# Antibody Fv variants against the HicA toxin

The target is the HicA toxin of an Actinomycetes toxin-antitoxin system.

Target sequence: MKPQEYRRIAKLLRRLGCTSRAGRGDHEVWTCGCGRQHRAVLTRPGTISPGVMTDVVKKLTCLPEGWWMK

Starting Fv, numbered sequentially along each chain: VH: QVQLVQSGAEVKKPGSSVKVSCKASGGNFSLGATSWVRQAPGQGLEYLGYILILIDTTRYNQKFKGRVTITADKSTSTAYMELSSLRSEDTAVYYCARDYYSETDPTPLAYWGQGTMVTVSS VL: DVVMTQSPLSLPVTLGQPASISCRSSQSLVDSIGETFLYWFQQRPGQSPRRLIYKLSNRDSGVPDRFSGSGSGTDFTLKISRVEAEDVGVYYCMQAIQEPDTFGQGTKLEIK

Computed backbone of the complex, before any changes:
């Protein structure tokens, strides 16, 4: 998993029907459009580490395989 | 306001298939999930699966995987559920339901169709 | 699958009196963020289900405030503070923490 840019990933998630709301500090809670327990936390702005990116992919299971590579 | 109108009642023989339609109006058809739930006469509710229309992703209750196919047609704002290899125990009212979609927190099964009775008899 | 167990299955109530319906899940419905994926539906005679409560305690638009939801990770309650004639029907709890969604057996509310 490569580091990713926050702006790029956020744009992809919105295009895929995901929604976001504010968490603590600069954290954001991202939710799949399915309304079920498929949630991931991102920190804005900047670079998303490979570890965080792996966790996001693992938790947003309603999204197509490989969605972040688009 | 989201409104869901389903196709009419069907009588089917065992071993055949049925395809139920669910036409949506109001809201954005592509956003949020469209789900299918059934209810046998005098029984409770049983979840079949959903489609996320925007990204064409389906998830099925494993109990029905292999027999249930959920699809959608964006051009007509219509979702479909097809159940194959019908048995008498598949006799039920079949409901479509849609999420409430919000920019912050979508929630499941907010709007329901009127139901479609499917009777499987020999 | 998560098993949802309701009690009672039949609930006769005097008009104007409170009613309480219990729902228990076979595992916690609370996610890592602290939200509870528990939902309540009402099905009036001859009608489609209607969602009343989402995520434990949030009333849907148009649902009277005499309906309230509460609970903890595995024990949940739907309360009706004063039952009205229009409240007759079957009430279902549902979980959406783990796919597939699963419903309780239903509680049939009747006026004595």
């Amino acid at each position: 998993m490569k580091p990713q840019e926050y702006r790029r990933i956020a744009k992809l998630l919105r295009r895929l029907g995901c929604t976001s709301r504010a968490g603590r500090g600069d954290h954001e809670v991202w939710t799949c459009g399915c309304g079920r327990q498929h949630r991931a936390v991102l920190t804005r702005p900047g670079t998303i580490s490979p570890g965080v990116m792996t966790d996001v992919v693992k938790k947003l299971t309603c999204l197509p395989e490989g969605w972040w590579m688009k | 306001q989201v409104q869901l109108v389903q196709s009419g009642a069907e009588v089917k023989k065992p071993g055949s298939s049925v395809k139920v339609s669910c036409k949506a109006s109001g809201g954005n058809f592509s956003l949020g999930a469209t789900s299918w739930v059934r209810q046998a006469p005098g029984q409770g509710l049983e979840y079949l699966g959903y489609i996320l229309i925007l990204i064409d992703t389906t998830r099925y209750n494993q109990k029905f995987k292999g027999r249930v196919t959920i699809t959608a047609d964006k051009s007509t704002s219509t979702a479909y559920m097809e159940l194959s290899s019908l048995r008498s125990e598949d006799t039920a009212v079949y409901y479509c339901a849609r999420d409430y979609y919000s920019e912050t927190d979508p929630t499941p099964l907010a709007y329901w169709g009127q139901g479609t009775m499917v009777t499987v008899s020999s | 699958d998560v098993v949802m167990t309701q009690s009672p299955l039949s609930l006769p109530v005097t008009l104007g009196q409170p009613a309480s319906i219990s729902c228990r899940s076979s595992q916690s419905l609370v996610d890592s963020i602290g939200e509870t994926f528990l939902y309540w539906f009402q099905q009036r005679p001859g009608q489609s289900p209607r969602r009343l409560i989402y995520k434990l305690s949030n009333r849907d638009s148009g649902v009277p405030d005499r309906f309230s939801g509460s609970g903890s990770g595995t024990d949940f309650t739907l309360k009706i503070s004063r039952v009205e004639a229009e409240d007759v029907g079957v009430y279902y709890c549902m979980q959406a923490i783990q796919e597939p969604d699963t419903f309780g057996q239903g509680t049939k509310l009747e006026i004595k």

All structures and binding effects here are computed estimates that only experiments could confirm.

## Heavy-chain Phe52 and Val55

With phenylalanine in place of heavy-chain Leu52 and valine in place of heavy-chain Ile55, computed binding goes down. In the parent sequence, the best design so far, Leu52 rests against target Gly33, Cys34 and Cys62, and Ile55 against target Leu16, Leu63 and Pro64. The variant cannot be placed reliably on the target, so a poorer hydrophobic fit is only an inference.

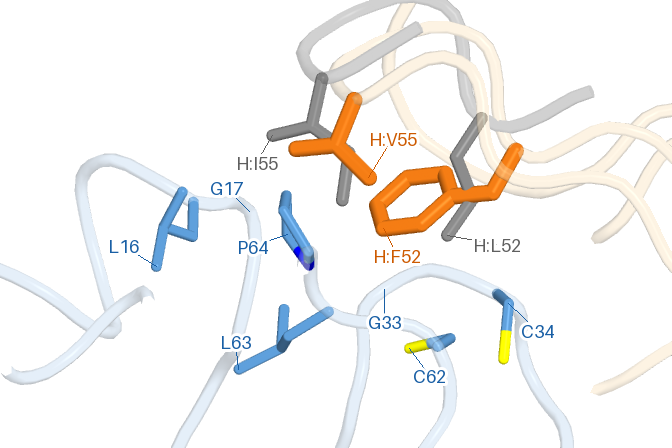
Phenylalanine and valine in place of heavy-chain Leu52 and Ile55, old side chains gray and new orange, with target Leu16, Cys34 and Cys62 in blue. Here and below, any dashes link polar atoms that lie close in one sampled model; the discussion ignores those that don't recur across predictions.

## Light-chain Arg31 and Gly99

Arginine in place of light-chain Asp31, with glycine in place of light-chain Glu99, leaves computed binding about the same, and the parent sequence stands. Asp31 lies against target Gln37, whereas arginine hydrogen-bonds to target His38 and the backbone of Arg36 and Gln37. Glycine gives up only marginal contacts. Heavy-chain contacts with target Leu16, Cys62 and Leu63 are lost, possibly offsetting the new bonds.

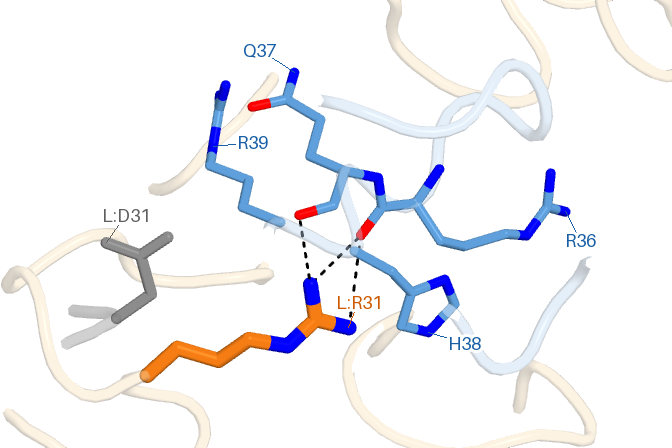
Arginine in place of light-chain Asp31, with target Arg36, Gln37 and His38.

## Heavy-chain His101 and Leu103

A variant with histidine in place of heavy-chain Tyr101 and leucine in place of heavy-chain Glu103 ranks about level and is not kept. Histidine loses the tyrosine's hydrogen bond to the target Gly17 backbone, while position 103 stays peripheral. A new bond from heavy-chain Thr57 to the target Cys62 backbone may compensate.

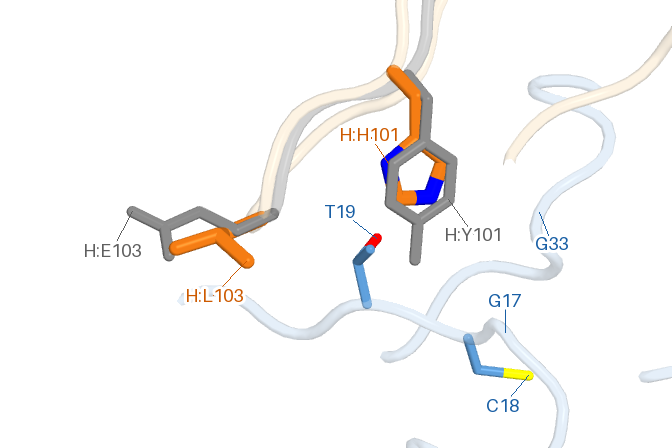
Histidine and leucine in place of heavy-chain Tyr101 and Glu103, with target Gly17 and Thr19.

## Heavy-chain Leu50 and Phe105

Computed binding holds steady with leucine in place of heavy-chain Tyr50 and phenylalanine in place of heavy-chain Asp105, so neither is adopted. Position 50 shifts its contact from target Cys34 to Arg36. Phenylalanine lies against target Arg39 where aspartate forms a salt bridge, suggesting that this charge pair is dispensable.

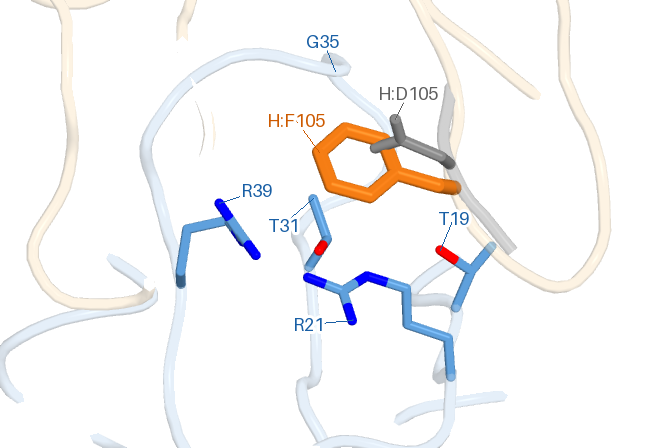
Phenylalanine in place of heavy-chain Asp105, with target Arg21 and Arg39.

## Heavy-chain Leu103 and light-chain Ile37

Leucine in place of heavy-chain Glu103, now with isoleucine in place of light-chain Phe37, makes no clear difference to the ranking, and the parent sequence remains. The Leu103 backbone hydrogen-bonds to target Arg14 and Ser20. The aromatic ring of Phe37 spans target Arg36, Gln37 and Arg39, but the smaller isoleucine reaches only Gln37. Gains and losses may cancel.

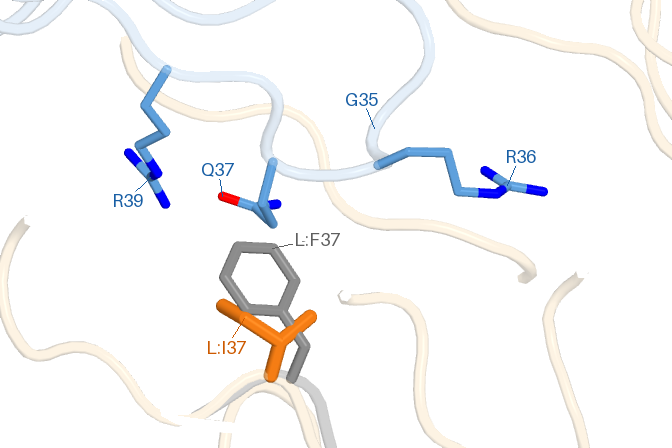
Isoleucine in place of light-chain Phe37, with target Arg36, Gln37 and Arg39.

## Heavy-chain Asp103 and light-chain Asp35

With aspartate in place of both heavy-chain Glu103 and light-chain Glu35, computed binding goes up, and this variant becomes the parent sequence. Each mutation shortens a side chain but keeps its charge. Asp35 retains the salt bridges to target Arg21 and Arg39, perhaps with less flexibility to lose, while Asp103 only grazes target Thr19 and Ser20. Heavy-chain Ala33 and Thr57 gain contacts with target Cys34 and Cys62, respectively. Neither mutation can be credited alone.

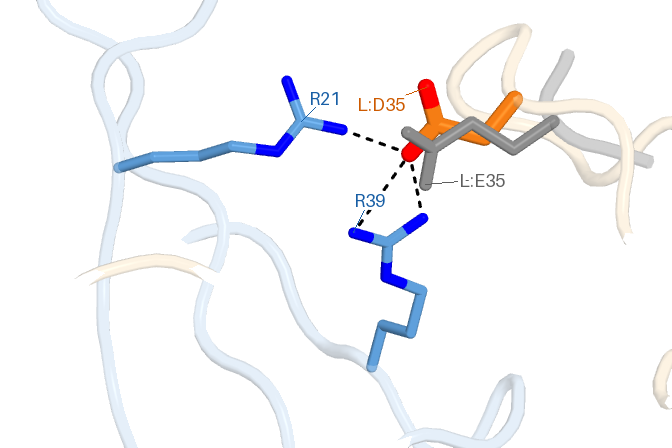
Aspartate in place of light-chain Glu35, with target Arg21 and Arg39.

## Heavy-chain Arg101 and Trp108

The variant carrying arginine in place of heavy-chain Tyr101 and tryptophan in place of heavy-chain Pro108 ranks lower. Arginine keeps the bond to the target Gly17 backbone but loses the ring's contact with Thr19. Tryptophan meets target Cys34 and Arg36, making more contact than proline does. However, heavy-chain Pro106 leaves target Gly33, so the added bulk may distort the loop.

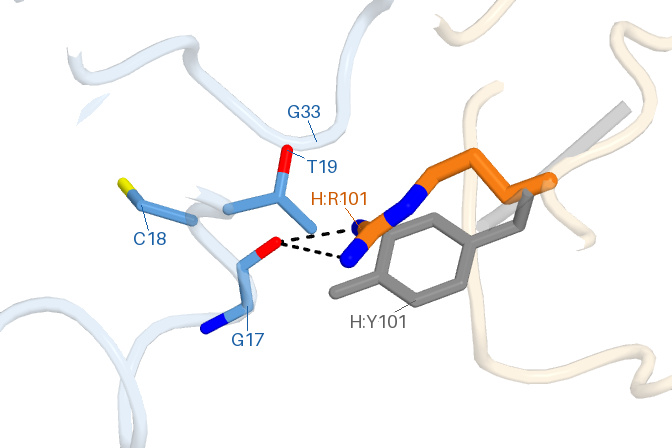
Arginine in place of heavy-chain Tyr101, with target Gly17 and Thr19.

## Light-chain Glu35 and Leu97

Glutamate in place of light-chain Asp35, with leucine in place of light-chain Ile97, sends computed binding down. The restored glutamate still pairs with target Arg21 and Arg39. Leucine stays against target Gln37 but lacks the backbone hydrogen bond that Ile97 makes to it. The result fits a preference for the shorter acid, although the lost bond could also explain it.

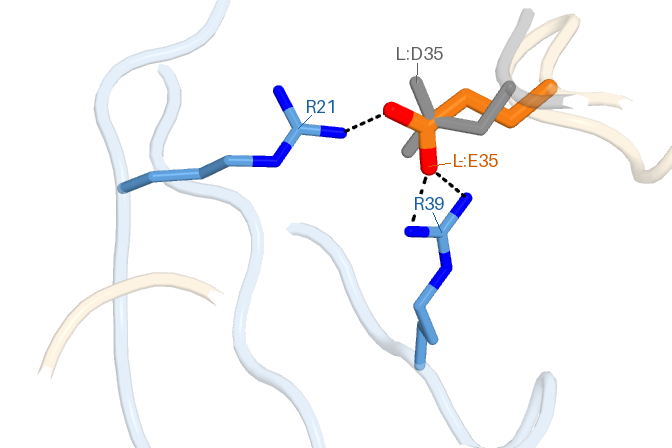
Glutamate in place of light-chain Asp35, with target Arg21 and Arg39.

## Heavy-chain Phe109 and light-chain Phe33

The variant carrying phenylalanine in place of both heavy-chain Leu109 and light-chain Ile33 ranks higher and becomes the parent sequence. Phe33 touches target Val29, Arg39 and Val41, as isoleucine does, and its broader ring may cover them better. Position 109 still only brushes target Arg36, which exchanges a hydrogen bond with heavy-chain Tyr47 for one with heavy-chain Ser35. Either mutation could supply the gain.

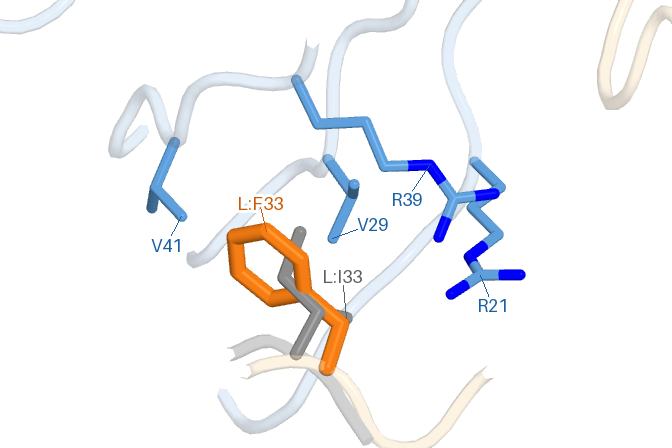
Phenylalanine in place of light-chain Ile33, with target Val29, Arg39 and Val41.

## Heavy-chain Val33 and Val52

With valine in place of both heavy-chain Ala33 and Leu52, computed binding goes down sharply. Both original residues sit against target Cys34, and Leu52 also reaches target Gly33 and Cys62. No dependable model of the complex emerges. Valine, which branches near the backbone, may crowd the first position and fall short at the second.

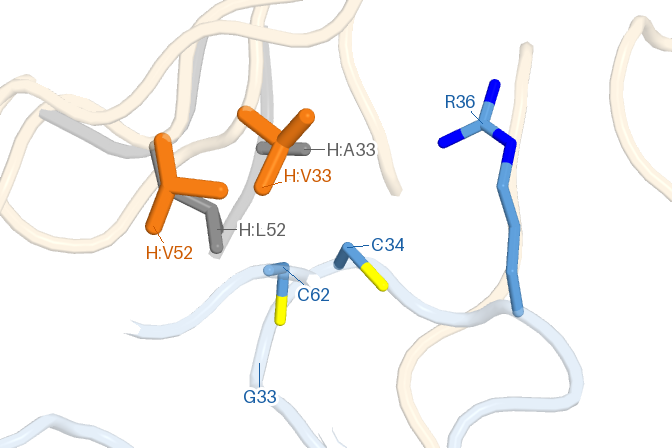
Valine in place of heavy-chain Ala33 and Leu52, with target Gly33, Cys34 and Cys62.

## Heavy-chain Leu55 and Leu103

Leucine in place of both heavy-chain Ile55 and Asp103 ranks lower. Leu55 preserves the contacts with target Leu16, Leu63 and Pro64, but position 103 loses a backbone hydrogen bond to target Ser20. Since earlier variants tolerate leucine in place of Glu103, aspartate may specifically support this loop's shape, though an effect at position 55 remains possible.

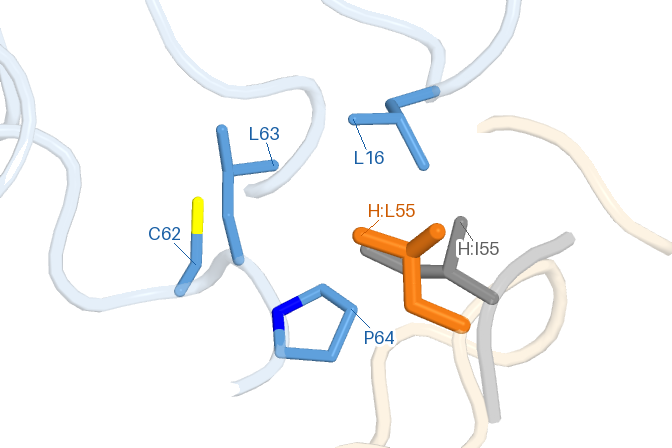
Leucine in place of heavy-chain Ile55, with target Leu16, Leu63 and Pro64.

## Heavy-chain Tyr32 and Asp35

Tyrosine in place of heavy-chain Gly32 and aspartate in place of heavy-chain Ser35 give a variant that ranks far lower. Aspartate turns a hydrogen bond with target Arg36 into a salt bridge, while tyrosine finds no lasting partner. Heavy-chain Leu52 loses target Cys34, and heavy-chain Tyr101 its bond to target Gly17. Replacing glycine may disturb the loops, or another acid may be costly where heavy-chain Asp99 and light-chain Asp101 already pair with that arginine.

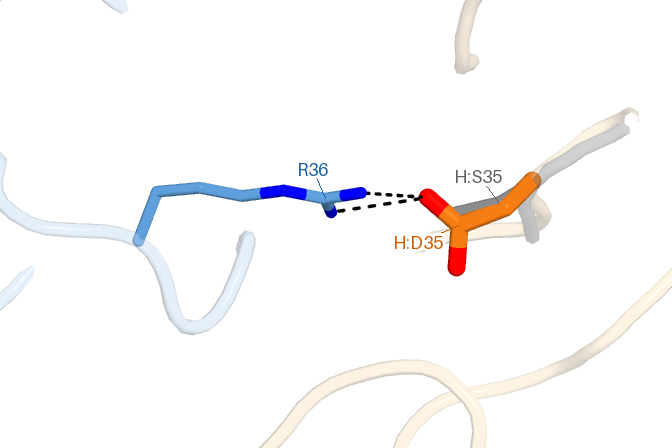
Aspartate in place of heavy-chain Ser35, with target Arg36.

## Heavy-chain Ile54 and light-chain Asp33

With isoleucine in place of heavy-chain Leu54 and aspartate in place of light-chain Phe33, computed binding goes down by a wide margin. Isoleucine keeps contact with target Leu16 and adds Gly17. Aspartate gains a salt bridge to target Arg21 but loses the ring's contacts with Arg39 and Val41. A charge beside target Val29 is plausibly a poor substitute for hydrophobic cover.

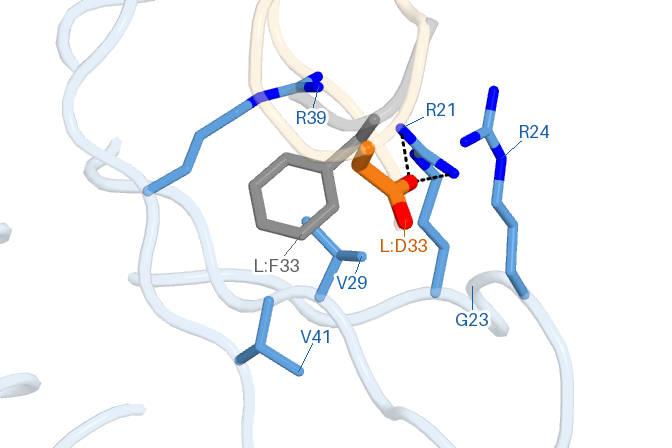
Aspartate in place of light-chain Phe33, with target Arg21, Val29 and Val41.

## Heavy-chain Arg54 and light-chain Arg101

Arginine in place of both heavy-chain Leu54 and light-chain Asp101 ranks much lower. In the parent sequence, Leu54 touches target Leu16 and Asp101 forms a salt bridge with target Arg36. The variant's placement is too uncertain to interpret, but charge reversal beside an arginine and a charge at a hydrophobic contact are both likely penalties.

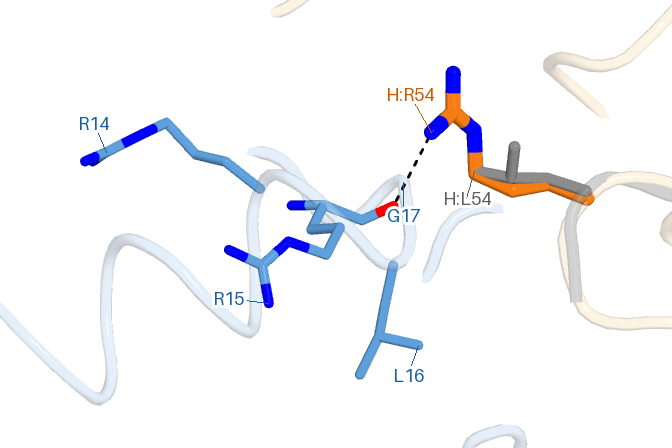
Arginine in place of heavy-chain Leu54, with target Arg14, Arg15 and Leu16.

## Heavy-chain Tyr104 and Val106

Tyrosine in place of heavy-chain Thr104 and valine in place of heavy-chain Pro106 leave computed binding essentially unchanged, and neither is kept. Position 104 stays at the fringe of the interface. Valine reproduces proline's contacts with target Thr19 and Gly33 and adds Gly35. Heavy-chain Asp105 loses its salt bridge to target Arg39 without evident net cost.

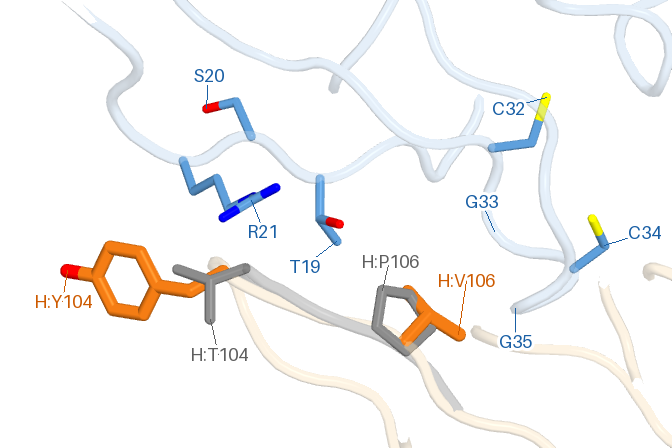
Tyrosine and valine in place of heavy-chain Thr104 and Pro106, with target Thr19, Gly33 and Gly35.

## Heavy-chain Pro53 and Thr102

With proline in place of heavy-chain Ile53 and threonine in place of heavy-chain Ser102, computed binding goes up, and both are kept. Direct contacts do not explain this: position 53 has no persistent target partner before or after, and position 102 only skims target Thr19. Heavy-chain Asp105 gains a salt bridge to target Arg21, possibly through altered loop shape.

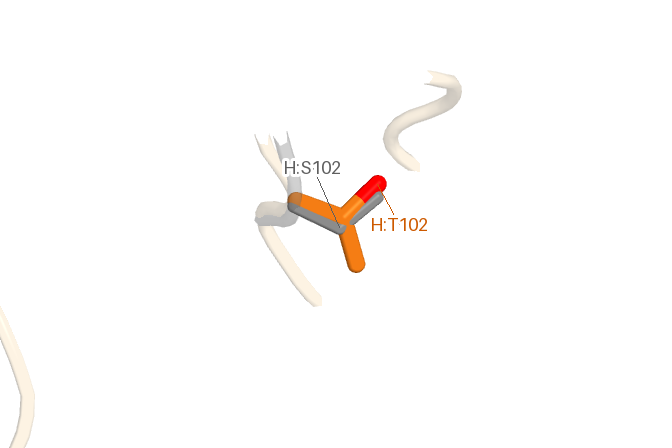
Threonine in place of heavy-chain Ser102, with no target residue near enough to show.

## Combined mutations and predicted preferences

The last variant is the best overall: VH: QVQLVQSGAEVKKPGSSVKVSCKASGGNFSLGATSWVRQAPGQGLEYLGYILPLIDTTRYNQKFKGRVTITADKSTSTAYMELSSLRSEDTAVYYCARDYYTDTDPTPFAYWGQGTMVTVSS VL: DVVMTQSPLSLPVTLGQPASISCRSSQSLVDSFGDTFLYWFQQRPGQSPRRLIYKLSNRDSGVPDRFSGSGSGTDFTLKISRVEAEDVGVYYCMQAIQEPDTFGQGTKLEIK

It carries heavy-chain Pro53, Thr102, Asp103 and Phe109, and light-chain Phe33 and Asp35. It ranks far higher than the starting Fv, and its interface is predicted with moderate confidence.

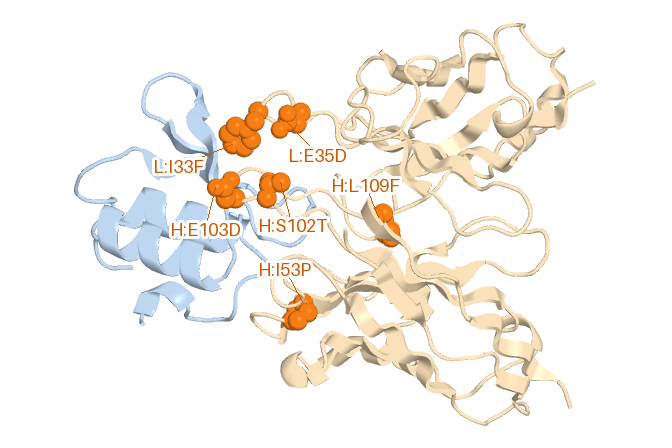
The final complex, with the target pale blue, the binder pale orange and the mutated side chains as orange spheres.

The predictions favor acids facing the target's arginines: heavy-chain Asp99 and light-chain Asp101 at target Arg36, and light-chain Asp35 at target Arg21 and Arg39. They also favor hydrophobic cover, with light-chain Phe33 over target Val29 and Val41, small heavy-chain Ala33 and longer Leu52 at target Cys34, and aliphatic heavy-chain Leu54 and Ile55 at target Leu16. Heavy-chain Tyr101 and Asp103 add hydrogen bonds to the target backbone at Gly17 and Ser20.

Because the mutations come in pairs, individual preferences remain tentative. The predictions disfavor resizing heavy-chain Leu52, adding bulk at heavy-chain Gly32 or Pro108, placing charges at hydrophobic contacts and reversing the charge of light-chain Asp101. They favor preserving the existing fit over adding a salt bridge at its expense.